The surface covered by this binder was a patchwork of short helices, loops and strands, with greasy side chains lying among charged ones. It belonged to a 3'-phosphoesterase from Candidatus Aenigmatarchaeota archaeon, and the binder was a 65-residue miniprotein made of two helices joined by a loop.

Target sequence: MSLKAYAKKRDFSQTPEPAPELSAGFCAQIERTIQVPKDGRPLYMVHDHHARAHHHDLRLERDGVLSSWAIPKLIDPRQPYRRALAIQTEDHPLAYGYWEGAIPAGNYGAGESRIWDTGTVEFLDVQKNKLIFRLAGRKLQGTFVLILFRPEEKAWLFFKKKEEGPAPQGRTPTA

Starting binder: MKIRKTLKLFKRLYESLQIWAEKKAKKGKDPNFKSFGFPKDSKELGKFFEKKIKKLEKEEEEEEQ

Structure prediction before any mutation:
């Protein structure tokens, strides 16, 4: 069923917030925030979501939509090799990955969501239970892994893959 | 050249919405975002993209004259 066919069969008159039809701010934000690569490389973003539980939402463009994971402990770019729990959530259209705003109390996901990082993703290995990909973001760069470890809970582990040599702390003595 | 980049972006966003809606429909699910607090109306978003794309295509034609 296409979007046009769906629209014929659905009444979409009810709209809670923000109305109209995607405020001018949302459109300007899309144009300002998304830098479309000339080669059409897939996009990536992380949302910082201040809901009942503060978390990050990791979103990777794949097969025309955003595959999404909620990361409750928050991504720390200074500890990228630490394995973080990532709970897979529903796919989203690409445009909704760039939405920022407040979700009113009483709705699922109520709170405030803002873009924390954005850039492109290059998939290096795609398996049912494992993704290896390169991020070119402003905060996250390099090769990362998502690996499914509890399918019933949609629970994955997210972490930066170590390259040749130790992580950033290997050359700096600490007191 | 900025109009062409913006037009390409909005076409890509619209295509993604169409793909998402088709995947939901093939699974017998309602392609509506109500439960996530995003903009509620996929039809409304689709109409916005259609209108924006048509406007940008007209502007691109005027610049090429």

The structures and binding outcomes here are all computed predictions, not measurements, and only experiments could confirm them.

At the start, the binder's first helix laid Leu9, Phe10 and Leu13 against a hydrophobic stretch including target Ile30, Ile34 and Leu94. Further along, binder Trp20 rested on target Asp91, His92 and Pro93. The binder's loop and second helix reached toward target Tyr96 and Cys27.

The first design combined T6K, A25E, F36M and E44Q, and the calculation favored it. In the first helix, Lys6 settled against target Glu31, and Glu25 formed a salt bridge with target Arg10, both suitable pairings of opposite charges. In the loop, Met36 reached target His92 and Tyr96, whereas the phenylalanine had only grazed Ile103 and Tyr108. Gln44, in the second helix, met target Thr15. The binder also shifted, so no single substitution could take the credit. All four were carried forward.

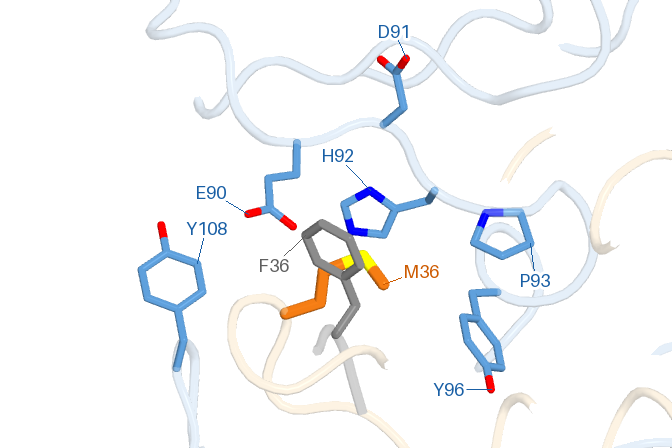
F36M near target His92, Tyr96 and Tyr108, with the old side chain in gray, the new one in orange and target residues in blue. Only one of the repeated predictions is pictured each time, with dashes for its possible hydrogen bonds; a bond that most other predictions lack is treated as absent in the text.

With Q18S and M36L, the score was essentially unchanged. The small Ser18 in the first helix kept target Tyr6 but let go of Ala7, while Leu36 held target His92 and traded Tyr96 for Glu90. Neither lost contact appeared essential, and the best design so far stayed in place.

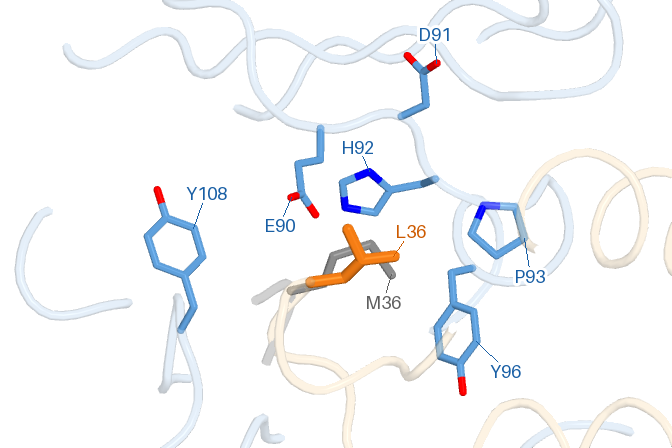
M36L beside target Glu90, His92 and Tyr96.

L13A with F38V was expected to hurt. Binder Leu13 had sat against target Ile30, Leu94 and Ala95, and alanine could only brush the latter two. Val38 in the loop actually gained firmer contact with target Tyr96, which made the lost hydrophobic bulk at position 13 the likelier cause. The pair was dropped.

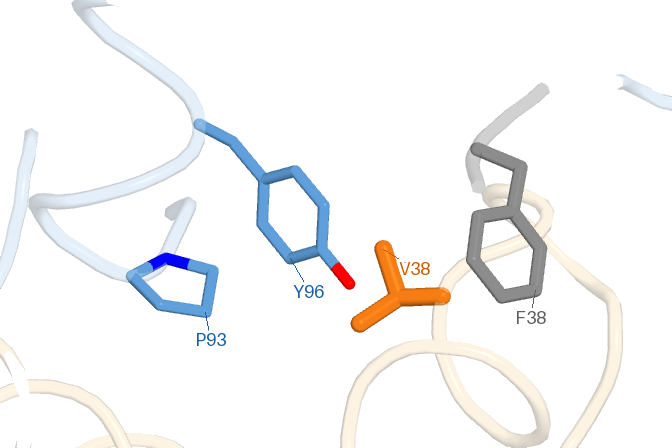
F38V near target Pro93 and Tyr96, with the old binder overlaid on the new pose.

A design carrying K6E, E22Q, D41E and L45V was inferior by the score. Glu6 left target Glu31, as like charges might. In the second helix, the shorter Val45 kept target Phe26 but exchanged Leu22 for Cys27. Gln22 moved from target Tyr6 to Arg10, and Glu41 found target Phe12. The whole binder shifted, pulling its Arg12 off target Leu43 and Leu94, and none of these changes was kept.

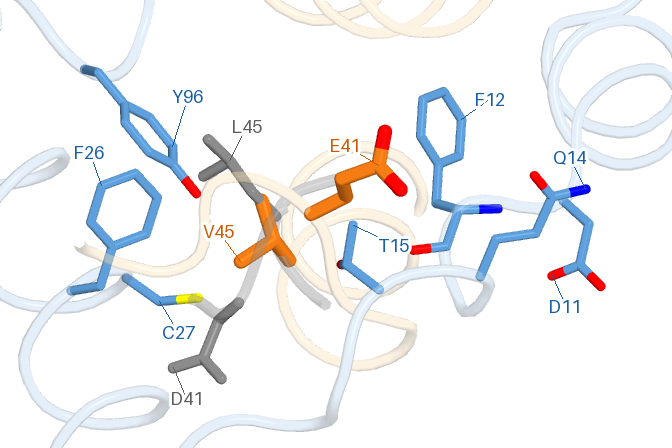
D41E and L45V with target Phe12, Phe26 and Cys27, the old binder superimposed on the new pose.

F10Y, R12L, E15D and D41S together left the binder about as likely to bind, by the model. Arg12, in the first helix, had made a salt bridge with target Glu61 and a hydrogen bond to the backbone of target Arg41. Leucine gave these up but lay against target Val36 and Leu94, while Tyr10 added a hydrogen bond to target Glu31. Asp15 and Ser41 made no lasting contact. Gains may have balanced losses, and the design was not adopted.

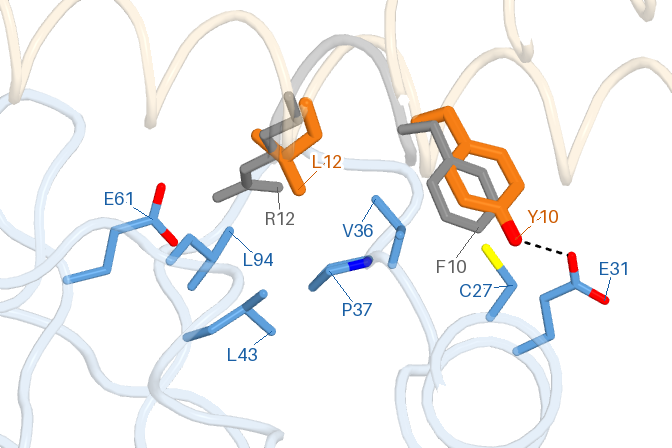
R12L and F10Y among target Cys27, Glu31, Val36, Glu61 and Leu94.

The calculation disfavored I19Q, E25Q, M36T and G37I. Polar Gln19 barely reached target Gly64 and Val65, where isoleucine had fitted closely, and Gln25 lost the salt bridge to target Arg10. In the loop, Thr36 hydrogen-bonded to target His92 and Ile37 met target Ile103, but the binder moved and its Phe33 came off target Pro93. The new contacts apparently could not make up for the old ones.

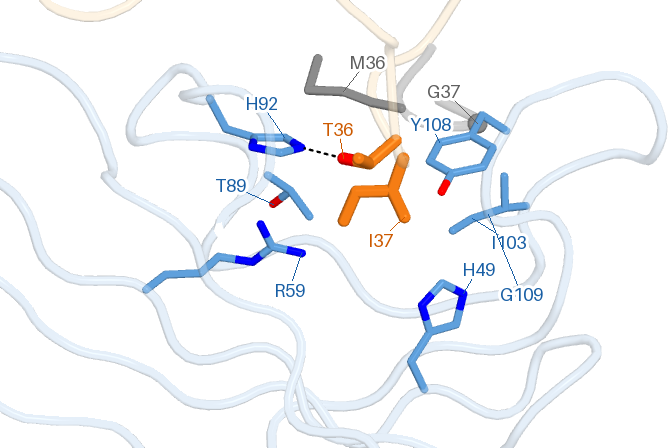
M36T and G37I near target His92, Ile103 and Tyr108.

N32S and M36S, both in the loop, made no real difference to the score. Position 32 had no stable partner before or after, and Ser36 gave up the methionine's contacts with target His92 and Tyr96. This suggested that Met36 contributed little, although it remained in the best design so far.

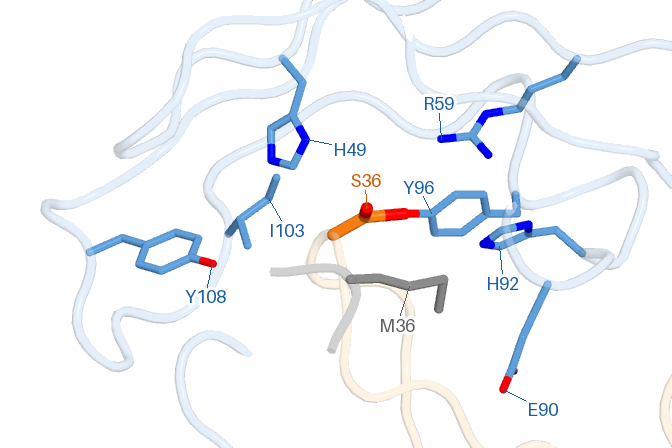
M36S with target His92 and Tyr96.

S16D, E22D, K24A and F33W made the binder far less likely to bind, by the model. Ser16, midway along the first helix, had hydrogen-bonded to the backbone of target Gly64 and Leu94. Aspartate lost those bonds, plausibly because it cannot donate as a hydroxyl does. Asp22 left target Tyr6, Ala24 lost a salt bridge to target Glu90, and Trp33 kept target Pro93 but not Tyr96. The pose shifted too, costing binder Trp20 its hydrogen bond to target Asp91.

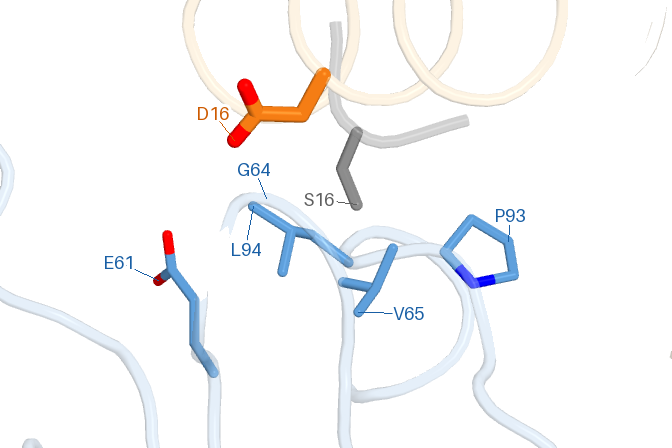
S16D beside target Glu61, Gly64 and Leu94.

M1I with L17W proved inferior by the score. The binder's first residue had scarcely touched the target, and as isoleucine it had no steady contact. Trp17 lay on target Pro93 just as leucine had, but the binder moved, its Phe48 left target Ser23, and its Lys5 approached the like-charged target Lys38. The larger ring may have forced that move.

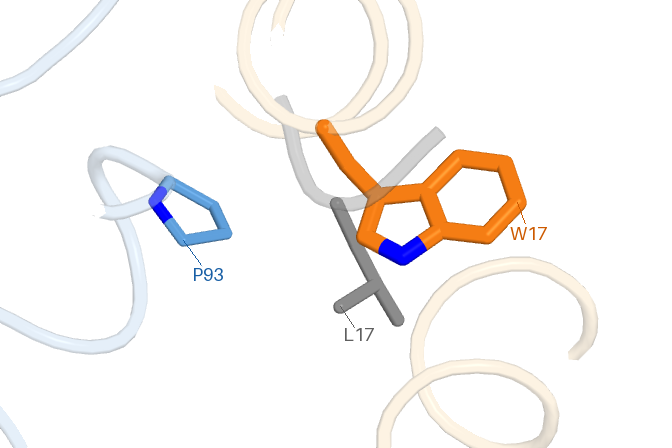
L17W next to target Pro93.

The calculation was indifferent to E22D with M36Q. Asp22 lost target Tyr6 and only skimmed Arg10, while Gln36 made no stable contact. Both positions looked tolerant, so E22D was an unlikely explanation for the steep decline it had accompanied earlier. The best design so far was retained.

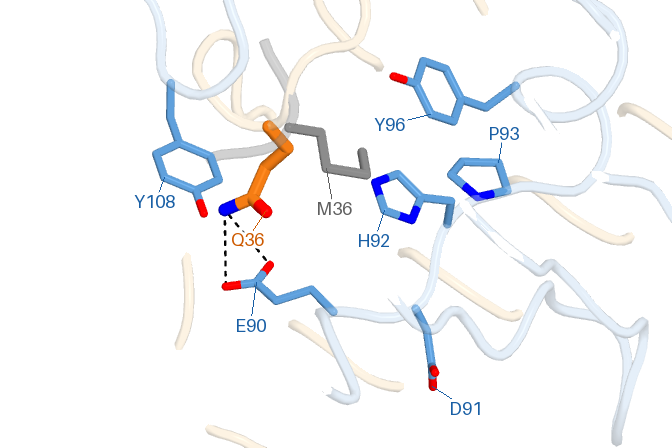
M36Q near target His92 and Tyr96.

R12M, E25Y, L45F and K47R were expected to hurt as a group. Met12 kept target Leu94 but lost Leu43 and the arginine's polar bonds. Tyr25 swapped the salt bridge with target Arg10 for contact with Tyr6. In the second helix, Phe45 exchanged target Leu22 for Ala95, and Arg47 lost the lysine's hydrogen bond to the backbone of target Thr15. Several polar links vanished at once, so the blame could not be narrowed down.

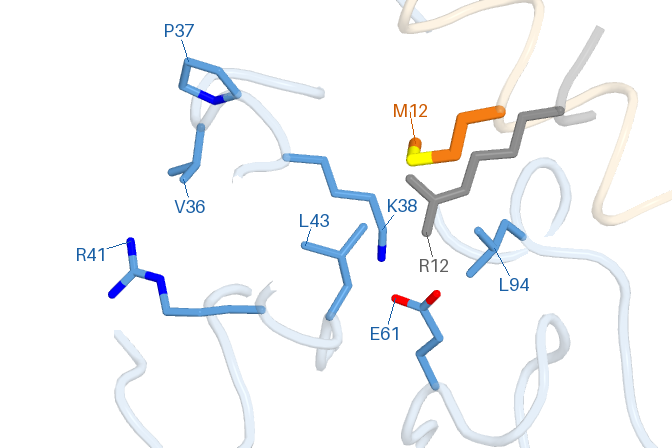
R12M among target Arg41, Leu43, Glu61 and Leu94.

The calculation strongly disfavored F10M, S16H, E22V and F33Q. His16 bonded to target Glu61 instead of the backbone of Gly64 and Leu94, and the binder shifted, with its Arg12 leaving target Leu94. Met10 lost target Cys27, Val22 lost target Tyr6, and Gln33 gave up target Pro93 and Tyr96 for a hydrogen bond to Glu90. Ser16 may have suited its site by being small, though both designs that replaced it also replaced Phe33.

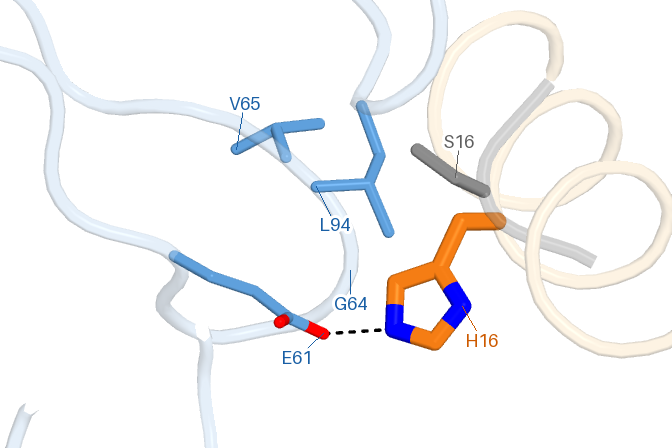
S16H with target Glu61, Gly64 and Leu94, the old binder laid over the new pose.

F10E with R12A was far inferior by the score. No reliable binding arrangement emerged, so there were no new contacts to read. Glutamate would have put a negative charge where Phe10 had lain against target Cys27 and Glu31, and alanine would have removed both the reach and the charge of Arg12. Either could have contributed.

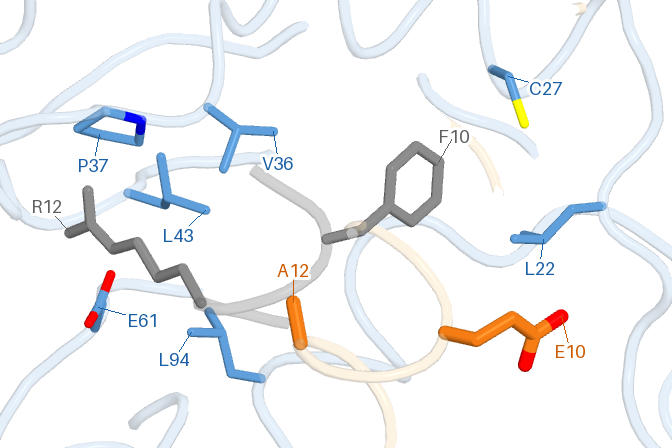
R12A and F10E with target Cys27, Leu43, Glu61 and Leu94.

By the model, R12I and P39Q left the binder less likely to bind. Ile12 hardly touched target Leu94 and lost the links to target Arg41, Leu43 and Glu61. In the loop, Gln39 lost only a glancing contact with target Tyr96. Position 12 was the stronger suspect, since isoleucine, unlike the earlier leucine, supplied no good packing in exchange.

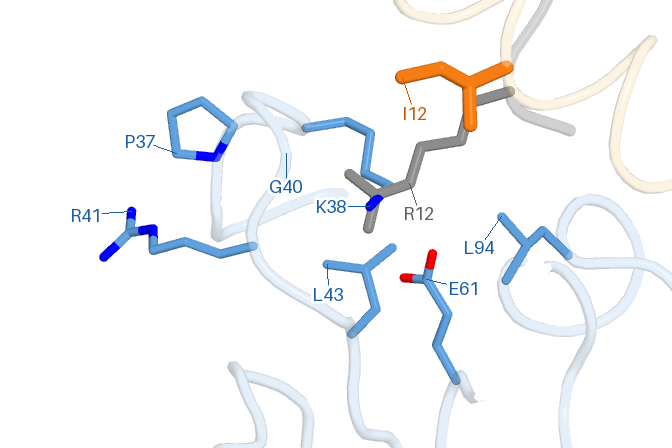
R12I beside target Arg41, Glu61 and Leu94.

F10L and F48Y were expected neither to help nor to hurt, and were not kept. Tyr48, in the second helix, covered target Ser23 and Cys27 as phenylalanine had. Leu10 made no steady contact, yet the design held up, which suggested that the ring at position 10 was dispensable.

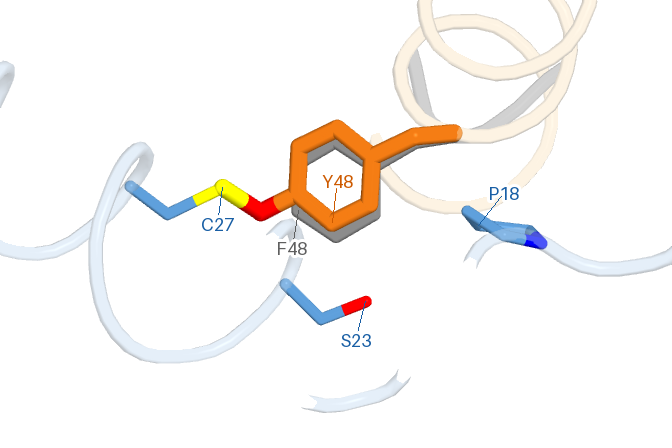
F48Y near target Pro18, Ser23 and Cys27.

R12Q, W20F, E25Y and G46M were expected to hurt badly. Gln12 retained only target Leu94. Phe20 still covered target Asp91, His92 and Pro93 and added Val65, but without tryptophan's ring NH it could not hydrogen-bond to the Asp91 backbone. Tyr25 lost the bridge to target Arg10, and Met46 found no partner. The binder shifted, perhaps because its first helix had lost polar anchors along its length.

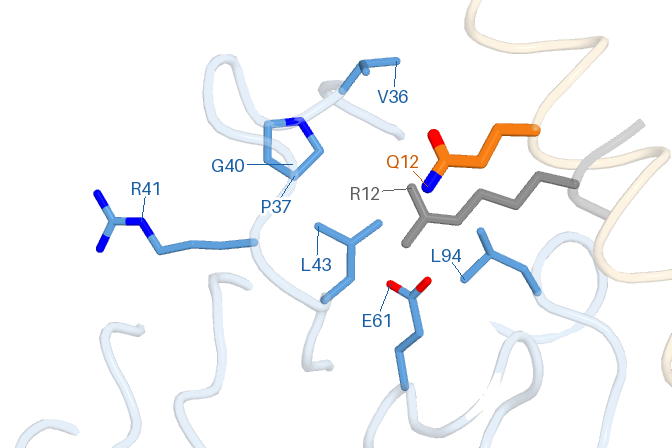
R12Q among target Arg41, Leu43, Glu61 and Leu94.

K24Q with K40I made the binder more likely to bind, by the model. Gln24 gave up the salt bridge with target Glu90. In the loop, however, where Lys40 had barely met target Asn107, Ile40 nestled against target Pro18 and Leu22, good nonpolar partners for it. The backbones of binder Ile40 and Asp41 both hydrogen-bonded to target Tyr96, and binder Phe33 gained target His92. A better-seated loop seemed the likely reason, though K40I was never tried alone. This became the best design so far.

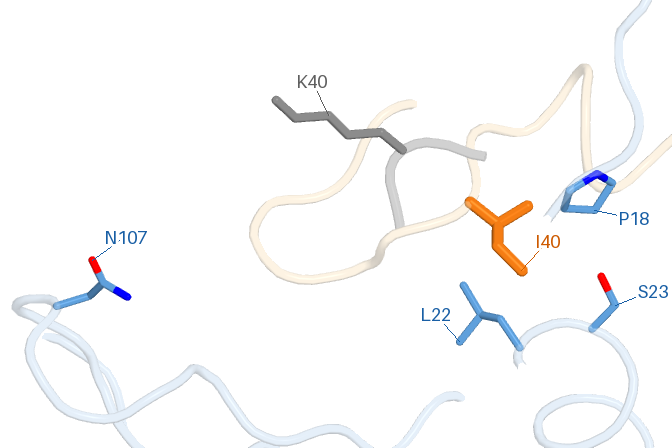
K40I with target Pro18, Leu22 and Asn107.

Against that design, K6V, A21K, K23R and F33L were disfavored by the calculation. Val6 lost the lysine's salt bridge to target Glu31, and Leu33 kept only target Pro93, where the aromatic ring had also covered His92 and Tyr96. Lys21 had no partner, and Arg23 preserved a hydrogen bond to the backbone of target Asp63. The pose changed and binder Ile40 slipped off target Pro18, so the loop may have been unsettled.

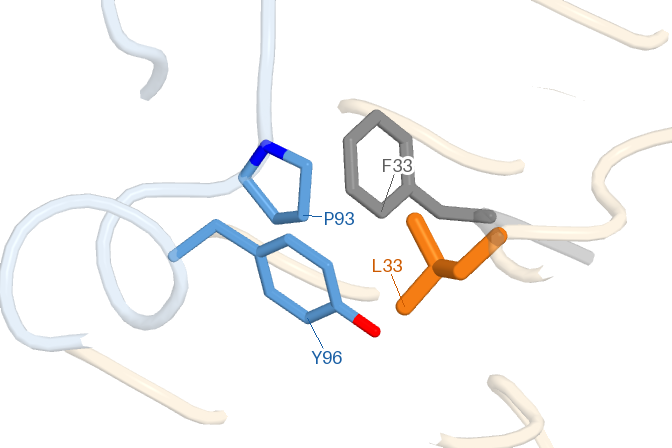
F33L beside target Pro93 and Tyr96, with the old binder placed on the new pose.

K6R, D41A, K47R and K51L gave a design that was inferior by the score. Arg6 preserved the bridge to target Glu31, and Arg47 spread from target Glu17 onto Phe12, Ser13 and Thr15. But Leu51, in the second helix, lost a salt bridge with target Glu17, and Ala41 lost the backbone bond to target Tyr96. Binder Phe33 also left target His92 and Tyr96, and binder Glu50 neared the like-charged target Asp11. These costs seemingly outweighed the added packing.

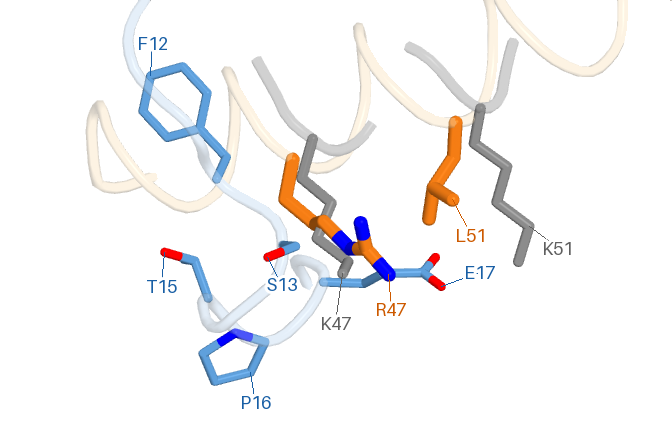
K47R and K51L near target Phe12, Thr15 and Glu17.

The best design overall therefore carried T6K, K24Q, A25E, F36M, K40I and E44Q. The calculation favored it over the start by a wide margin and was confident in its interface.

Final binder: MKIRKKLKLFKRLYESLQIWAEKQEKKGKDPNFKSMGFPIDSKQLGKFFEKKIKKLEKEEEEEEQ

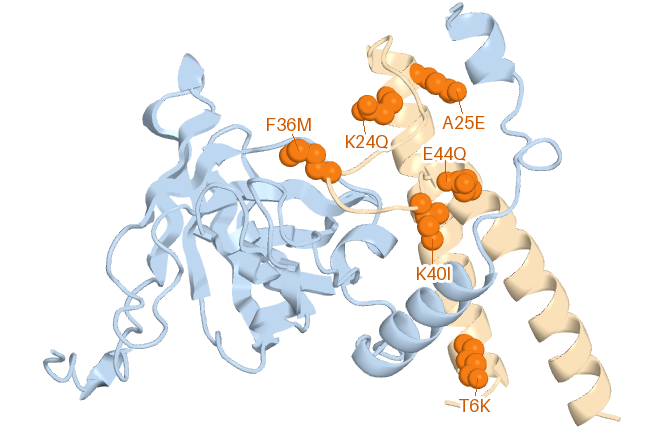
The final complex, with the target in pale blue, the binder in pale orange and side chains that differ from the start as orange spheres.

For this target, the predictions favored a first helix that combined hydrophobic packing with well-placed polar groups. That meant leucine-sized bulk at binder position 13 against target Ile30, Leu94 and Ala95, a small hydroxyl at 16 for the backbone of target Gly64 and Leu94, and tryptophan at 20 over target Asp91 to Pro93. Arginine at 12 linked target Glu61 with the Arg41 backbone, and only leucine replaced it in a design that held level.

In the binder's loop, the predictions favored phenylalanine at 33, isoleucine at 40 against target Pro18 and Leu22, and backbone hydrogen bonds to target Tyr96. In the helices, lysines at 6 and 51 complemented target Glu31 and Glu17. Position 36 accepted varied side chains, and position 10 tolerated tyrosine or leucine.

The changes to avoid, by these predictions, were acidic residues facing target Glu31, shrinking Leu13, charge or bulk at 16, and stripping away the polar bonds of Arg12 or Trp20 without compensation. Since every design changed several residues at once, each of these preferences remained an inference.